Scientist: The target is the cell division protein BolA from Erwiniaceae, possibly just one domain of it, and the binder is a nanobody.

Target sequence: MKDSEIKKLLITSLPLEKVYVSSDSSNYFKIIAVGKIFSKLNYVQKQQLIYKQLAKYISNNTIHAISIKTYTPEEWSSNKEIGNF

Starting nanobody: DVQLVESGGGVVQPGGSLRLSCVASGYTISGSILGWYRQAPGKEREKVAHILDSDVISYADSAKGRFTISRDESKNTVYLQMNSLRPEDTAAYYCRALNLLSLPEYWGQGTLVTVSS

The two are predicted to dock like this:
Amino acid sequence: MKDSEIKKLLITSLPLEKVYVSSDSSNYFKIIAVGKIFSKLNYVQKQQLIYKQLAKYISNNTIHAISIKTYTPEEWSSNKEIGNF
Amino acid sequence: DVQLVESGGGVVQPGGSLRLSCVASGYTISGSILGWYRQAPGKEREKVAHILDSDVISYADSAKGRFTISRDESKNTVYLQMNSLRPEDTAAYYCRALNLLSLPEYWGQGTLVTVSS
């Protein structure tokens, strides 16, 4: 599964402002999701929301592993290191 | 148990307006991401708009400035006001609800929108 396909799926499925996807191999994906919705969720809820959208592809081995980081737009804009995407 | 029923579709000329409604039953819309999606023949289903509350609203680029999503919790209903309609807006429009607590997802049966002269 390509990085761009994961990005499209998440932006289509959830009210997110930005999504960044990168991978070191075809098996492991790093996901950054930026959205106002994350100010309304705890850590576990943030992870489960993103995982739910991808669970089908994880279970059929199209995706082997994911790493998820979530930010509100305010958190995103105030962290200089995040801008590397 | 849970049912989402869309209405308000129809045939309209370019530049016209329609208001879609999605009424939920067996399900209270509070605490859910509500959304409108559309699918034209031979195309993938695409996002039109999402709403959680007044602070969390999202539109597809194709909908910005023309469409407005809103909700009325007293009527258990989500709306899509569609203005300045174009032929490329022709599609079946579907309502979606995603509950944030348990994460079940519900879809309506769809309502047809045709924009043609």

Which part of the target forms the site?

Colleague: It includes a helix running into a loop at Leu14 and Pro15, and a mostly helical stretch from Lys36 to Gln53. Numbering is sequential along each chain, with no antibody scheme. All the structures and outcomes here are computed predictions, untested by experiment.

Scientist: We'll call the best design so far the template. Would I regret ordering the starting nanobody with I33L and S58P?

Colleague: Probably; predicted binding gets worse. In the template, CDR1 Ile33 rests against target Pro15 and Ile37, and CDR2 Ser58 also touches that proline. The variant has no reliable placement on the target, so contacts cannot say which replacement is responsible. Neither is kept.

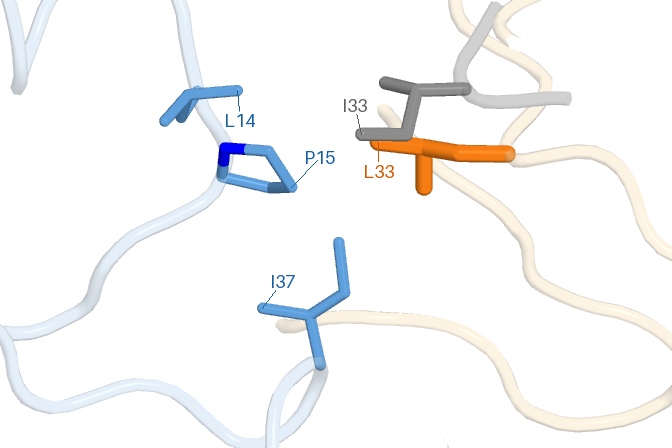
The I33L replacement, with the old side chain gray, the new one orange, and target Leu14, Pro15 and Ile37 blue. These views use one predicted model apiece and draw its polar contacts as dashes; the text counts only contacts that most of the models share.

Scientist: What's the verdict on D53N?

Colleague: Unfavourable, with weaker predicted binding. CDR2 Asp53 forms a salt bridge with target Lys40. Asparagine has a similar shape but no charge, so the charge probably matters, although the new complex is too uncertain to inspect. Aspartate stays.

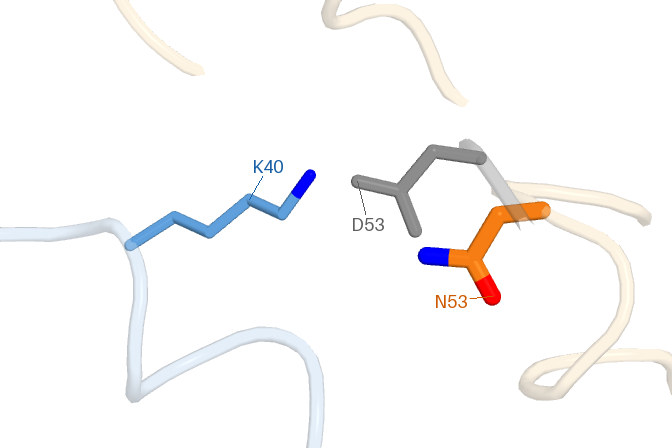
D53N beside target Lys40.

Scientist: Is L103Y expected to keep, gain or lose binding?

Colleague: Likely to keep it. CDR3 Leu103 lies against target Gln48 and Lys52, and its backbone hydrogen-bonds to that lysine. Tyrosine retains only the packing against the lysine, while binder Arg96 gains packing against target Ser13. These shifts may offset each other, and the template stands.

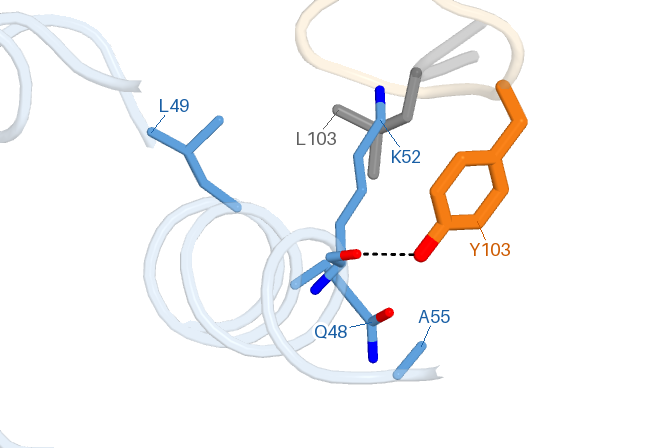
L103Y with target Gln48, Leu49 and Lys52.

Scientist: Is the H50Q design a stronger binder?

Colleague: Yes, it is predicted to be far stronger. CDR2 His50 sits against target Ser13, Leu14 and Pro15. Glutamine still touches the latter two and hydrogen-bonds to the Ser13 backbone. The binder's framework Lys47 also gains a hydrogen bond to the backbone of target Leu14. A flexible amide seems to suit this exposed main chain better than a rigid ring does. This becomes the template.

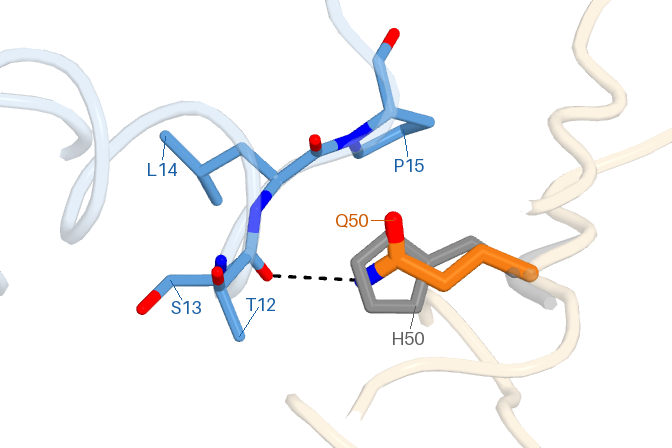
H50Q alongside target Thr12 through Pro15.

Scientist: Would I regret ordering R96H together with L98T?

Colleague: Probably; modelled binding is worse. In CDR3, Arg96 hydrogen-bonds to the backbone of target Ser13, whereas the shorter histidine finds no consistent partner. Binder Leu98 only grazes target Leu14, Leu49 and Gln53, and threonine there hydrogen-bonds to target Lys52. The backbone of binder Asn99 also bonds to that lysine, and binder Leu101 settles against target Gln45. Losing the arginine may outweigh these gains, but the two replacements aren't separated. Both are dropped.

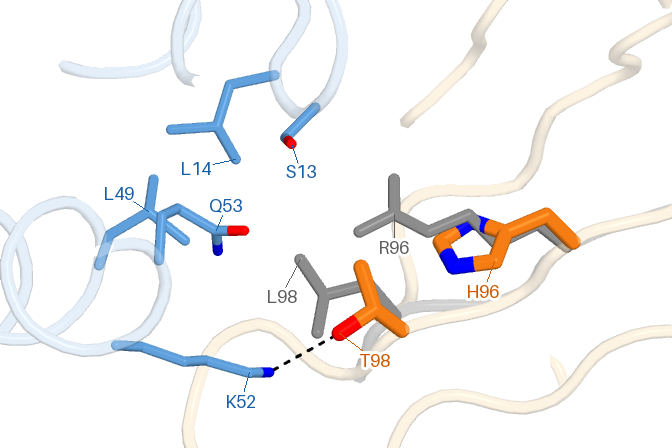
R96H and L98T with target Ser13, Leu14, Leu49, Lys52 and Gln53.

Scientist: What's the verdict on L103M?

Colleague: Neutral. Predicted binding is essentially unchanged. The template's Leu103 touches target Gln48 and Lys52, and methionine reaches Leu49 as well. One nonpolar side chain apparently serves about as well as another here, so leucine remains.

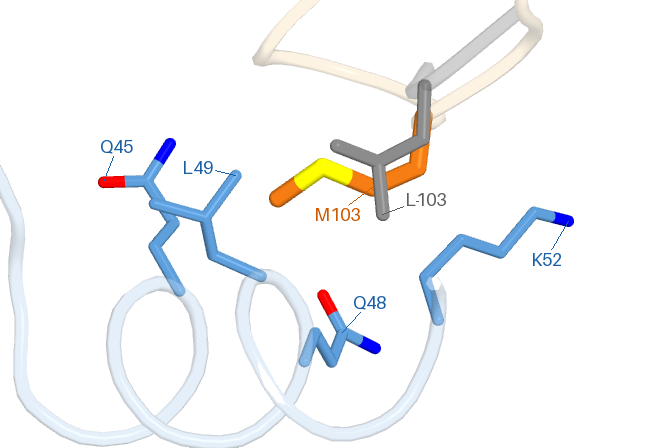
L103M near target Gln45, Gln48, Leu49 and Lys52.

Scientist: Should I expect I33L alone to keep, gain or lose binding?

Colleague: Expect a gain. Binder Ile33 contacts target Pro15 and Ile37, while leucine contacts Leu14 and Pro15. The two side chains are the same size but branch at different points, so the benefit probably comes from a better fit against this nonpolar loop. Leu33 joins the template.

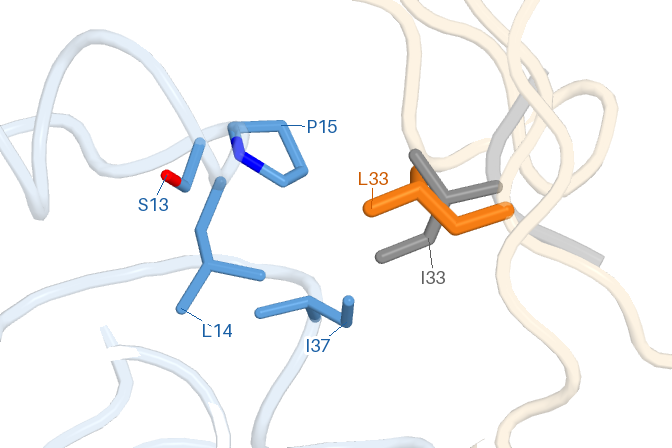
I33L among target Ser13, Leu14, Pro15 and Ile37.

Scientist: Does combining L33F and D53S make a stronger binder?

Colleague: No, it is predicted to be far weaker. The template has Leu33 against target Leu14 and Pro15, and Asp53 paired with target Lys40. The variant cannot be positioned with any certainty. The ring could crowd the loop, and serine removes a charge, but their shares of the loss are unknown. Neither carries forward.

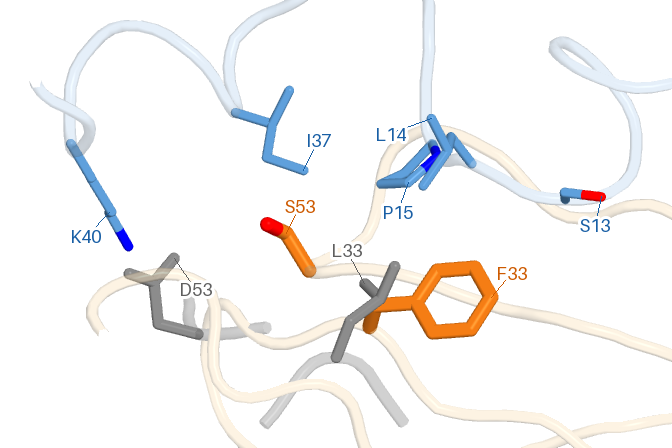
L33F and D53S with target Leu14, Pro15, Ile37 and Lys40.

Scientist: Is Q50H something I'd regret ordering?

Colleague: Probably; computed binding gets much worse. Histidine still touches target Ser13 through Pro15 but lacks glutamine's hydrogen bond to the Ser13 backbone. Binder Lys47 also loses its bonds to the backbone of target Ile11 and Leu14. That suggests glutamine supports a small network, and it stays. This design also differs from the I33L and S58P pair only by lacking the proline, yet has a defined interface, which points to S58P as the trouble there.

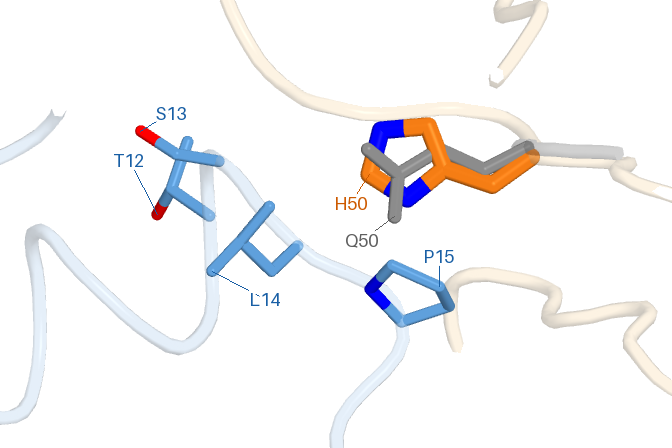
Q50H alongside target Thr12 through Pro15.

Scientist: What's the verdict on L33Y?

Colleague: Unfavourable, with far weaker predicted binding. Binder Leu33 fits against target Leu14 and Pro15, but tyrosine gives no dependable arrangement to examine. Both designs with a ring here fare badly, so I infer that space is limited. The template keeps leucine.

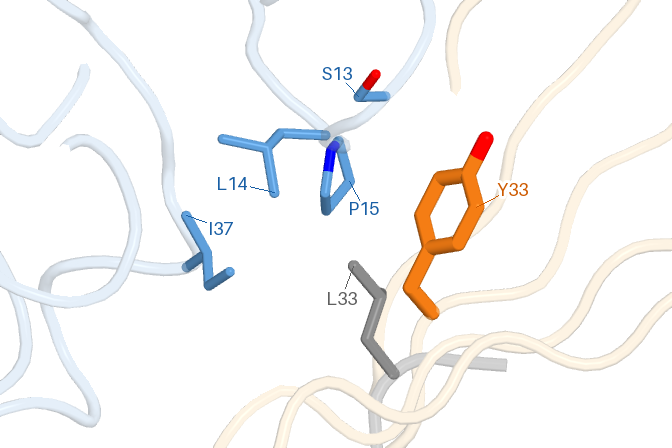
L33Y among target Ser13, Leu14, Pro15 and Ile37.

Scientist: Is L100R expected to keep, gain or lose binding?

Colleague: Likely to lose a great deal. CDR3 Leu100 covers a hydrophobic patch of target Ile37, Leu41 and Leu49. Arginine still touches both leucines and hydrogen-bonds to the backbone of target Ile37 and Ser39. However, binder Lys47 loses its bond to target Leu14, and binder Gln50 and Val56 lose contact with target Pro15 and Lys40, respectively. A long, charged side chain on a greasy patch may unsettle the wider interface. It is not kept.

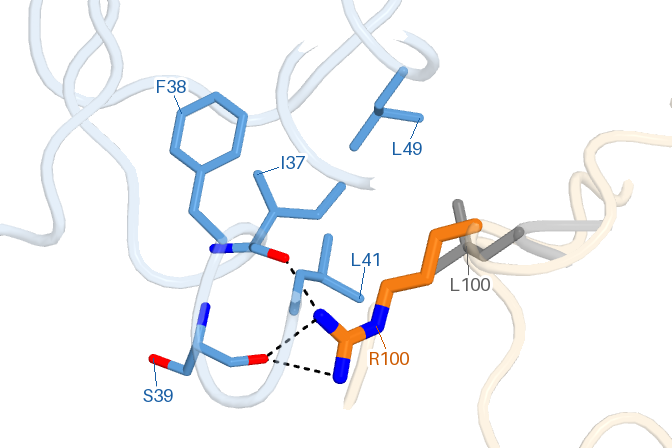
L100R with target Ile37, Ser39, Leu41 and Leu49.

Scientist: Is the design with L100I and L101I a stronger binder?

Colleague: Yes, stronger in the prediction. Binder Ile100 covers the same three target residues as leucine, while Ile101 rests against target Gln45, which Leu101 only brushes. Binder Gln50 and Val56 again lose contact with target Pro15 and Lys40, so those losses alone probably don't explain the arginine result. Isoleucine's branching near the backbone may shape CDR3 favourably, though neither replacement can be credited separately. Both enter the template.

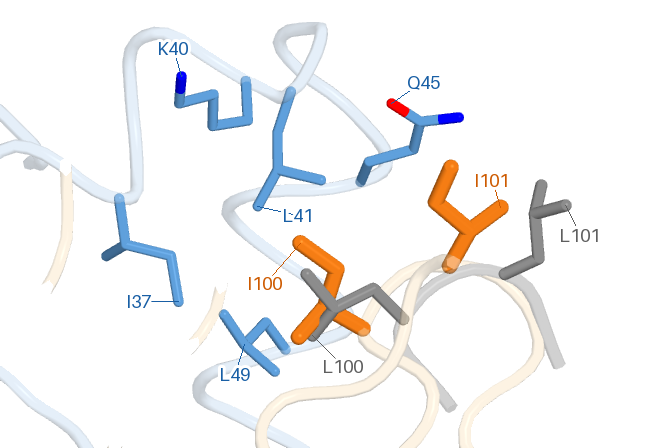
L100I and L101I with target Ile37, Leu41, Gln45 and Leu49.

Scientist: Would I regret ordering S58D?

Colleague: Not really; predicted binding is about the same. Binder Ser58 touches target Pro15, and so does aspartate. The added charge finds no partner, which may be why it brings nothing. Serine stays.

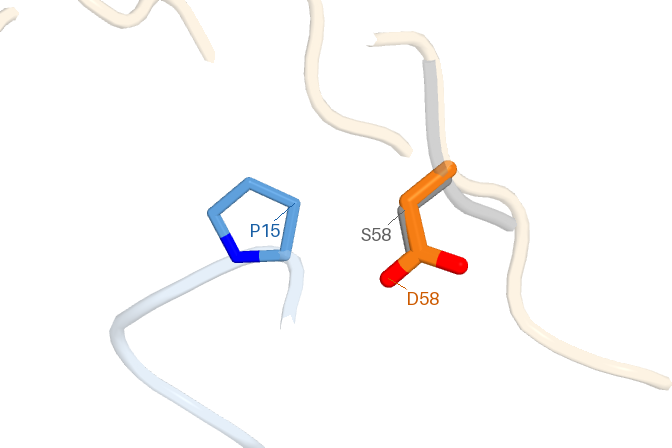
S58D beside target Pro15.

Scientist: What's the verdict on V56W?

Colleague: Unfavourable, with much weaker modelled binding. CDR2 Val56 nestles among target Pro15, Lys36 and Ile37, and tryptophan loses the isoleucine. Binder Asp55 also loses its salt bridge to target Lys40, while target Leu14 loses its hydrogen bond from binder Lys47 and its packing with binder Gln50. The large ring plausibly pushes its neighbours out of place. Valine remains.

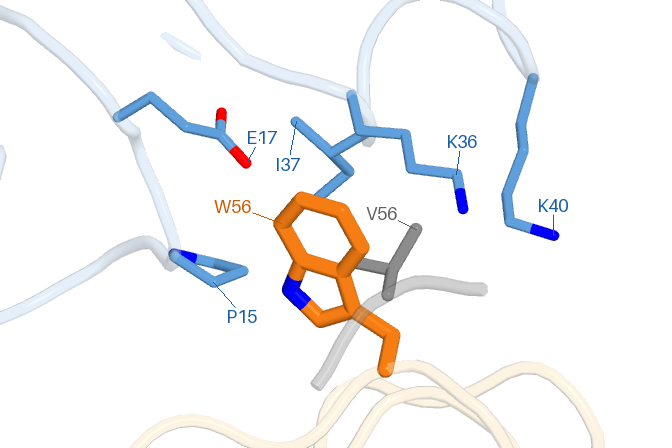
V56W near target Pro15, Lys36, Ile37 and Lys40.

Scientist: And is V56Y expected to keep, gain or lose binding?

Colleague: Likely to lose it by a wide margin. Tyrosine touches target Pro15 and Lys36, adding hydrogen bonds to the Pro15 backbone and Glu17, and binder Arg96 gains packing against target Ser13. But valine's contact with target Ile37 goes, as do binder Asp55's salt bridge and binder Ser58's contact with target Pro15. New hydrogen bonds apparently cannot make up for excess bulk here. The template is unchanged.

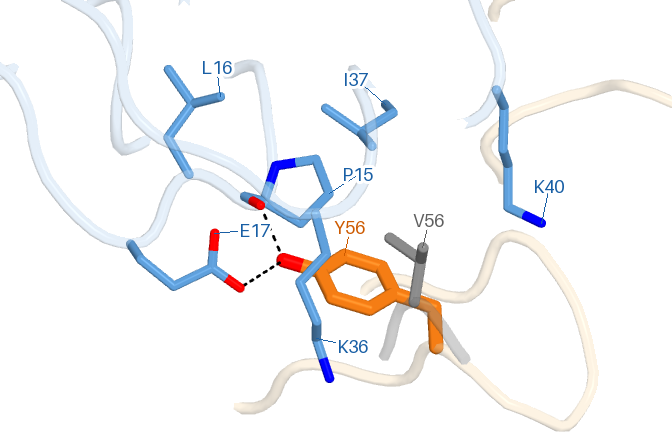
V56Y near target Pro15, Glu17, Lys36, Ile37 and Lys40.

Scientist: Is the L52F design a stronger binder?

Colleague: No, it is predicted to bind about as well. CDR2 Leu52 lies against target Lys40, and phenylalanine also reaches target Ile37. There seems to be room for a ring but little reward, so leucine stays.

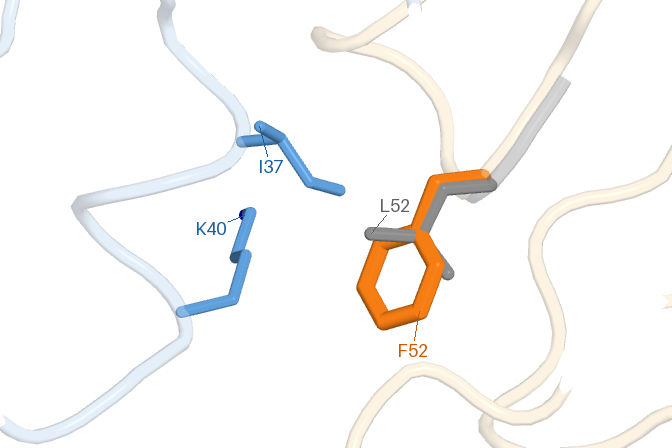
L52F with target Ile37 and Lys40.

Scientist: Is D55Q something I'd regret ordering?

Colleague: Not really; expected binding hardly changes. Binder Asp55's salt bridge to target Lys40 becomes a hydrogen bond from glutamine. A neutral partner may suffice because binder Asp53 still supplies a negative charge nearby. The template keeps Asp55.

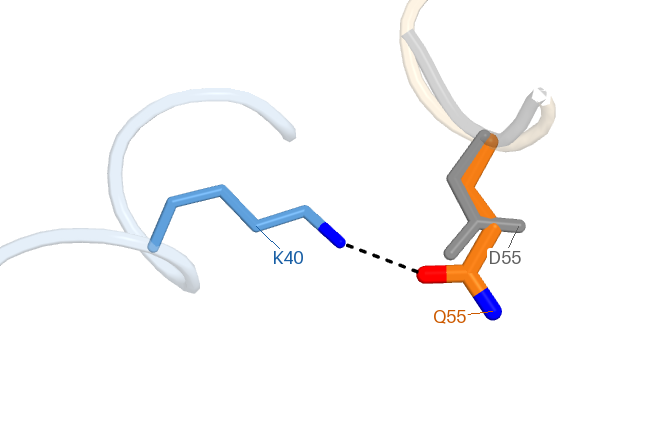
D55Q beside target Lys40.

Scientist: Which design is best overall?

Colleague: The one carrying I33L, H50Q, L100I and L101I. It is predicted to bind far better than the starting nanobody, with a confidently modelled interface.

Final sequence: DVQLVESGGGVVQPGGSLRLSCVASGYTISGSLLGWYRQAPGKEREKVAQILDSDVISYADSAKGRFTISRDESKNTVYLQMNSLRPEDTAAYYCRALNIISLPEYWGQGTLVTVSS

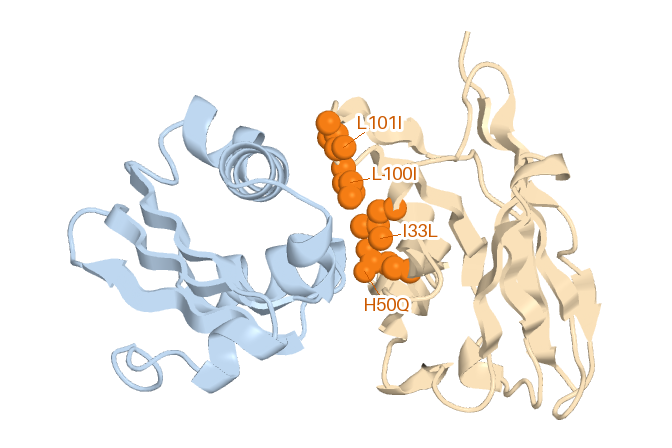
The final complex, with the target pale blue, the binder pale orange and the side chains that differ from the start as orange spheres.

Scientist: So what does this target want from a binder?

Colleague: The predictions favour hydrogen bonds to the target's backbone from Ile11 to Leu14, supplied by binder Tyr37, Lys47, Gln50 and Arg96, with the clearest evidence for glutamine at 50. Around these, they favour compact aliphatic side chains: binder Leu33 against target Leu14 and Pro15, binder Val56 among target Pro15, Lys36 and Ile37, and the binder's Ile100 and Ile101 pair over target Ile37, Leu41, Leu49 and Gln45.

Acidic binder residues meet the target's lysines, Glu44 at Lys8 and both Asp53 and Asp55 at Lys40. The charge appears to matter more at 53 than at 55. Binder positions 52 and 103 tolerate the replacements tried, and 58 accepts aspartate.

On the binder, the predictions argue against aromatic rings at 33 or 56, histidine at 50, arginine at 100, the R96H and L98T pair, and probably proline at 58. They favour side chains that fit while preserving the bonds to the target's backbone, and an extra contact alone is no assurance of a gain.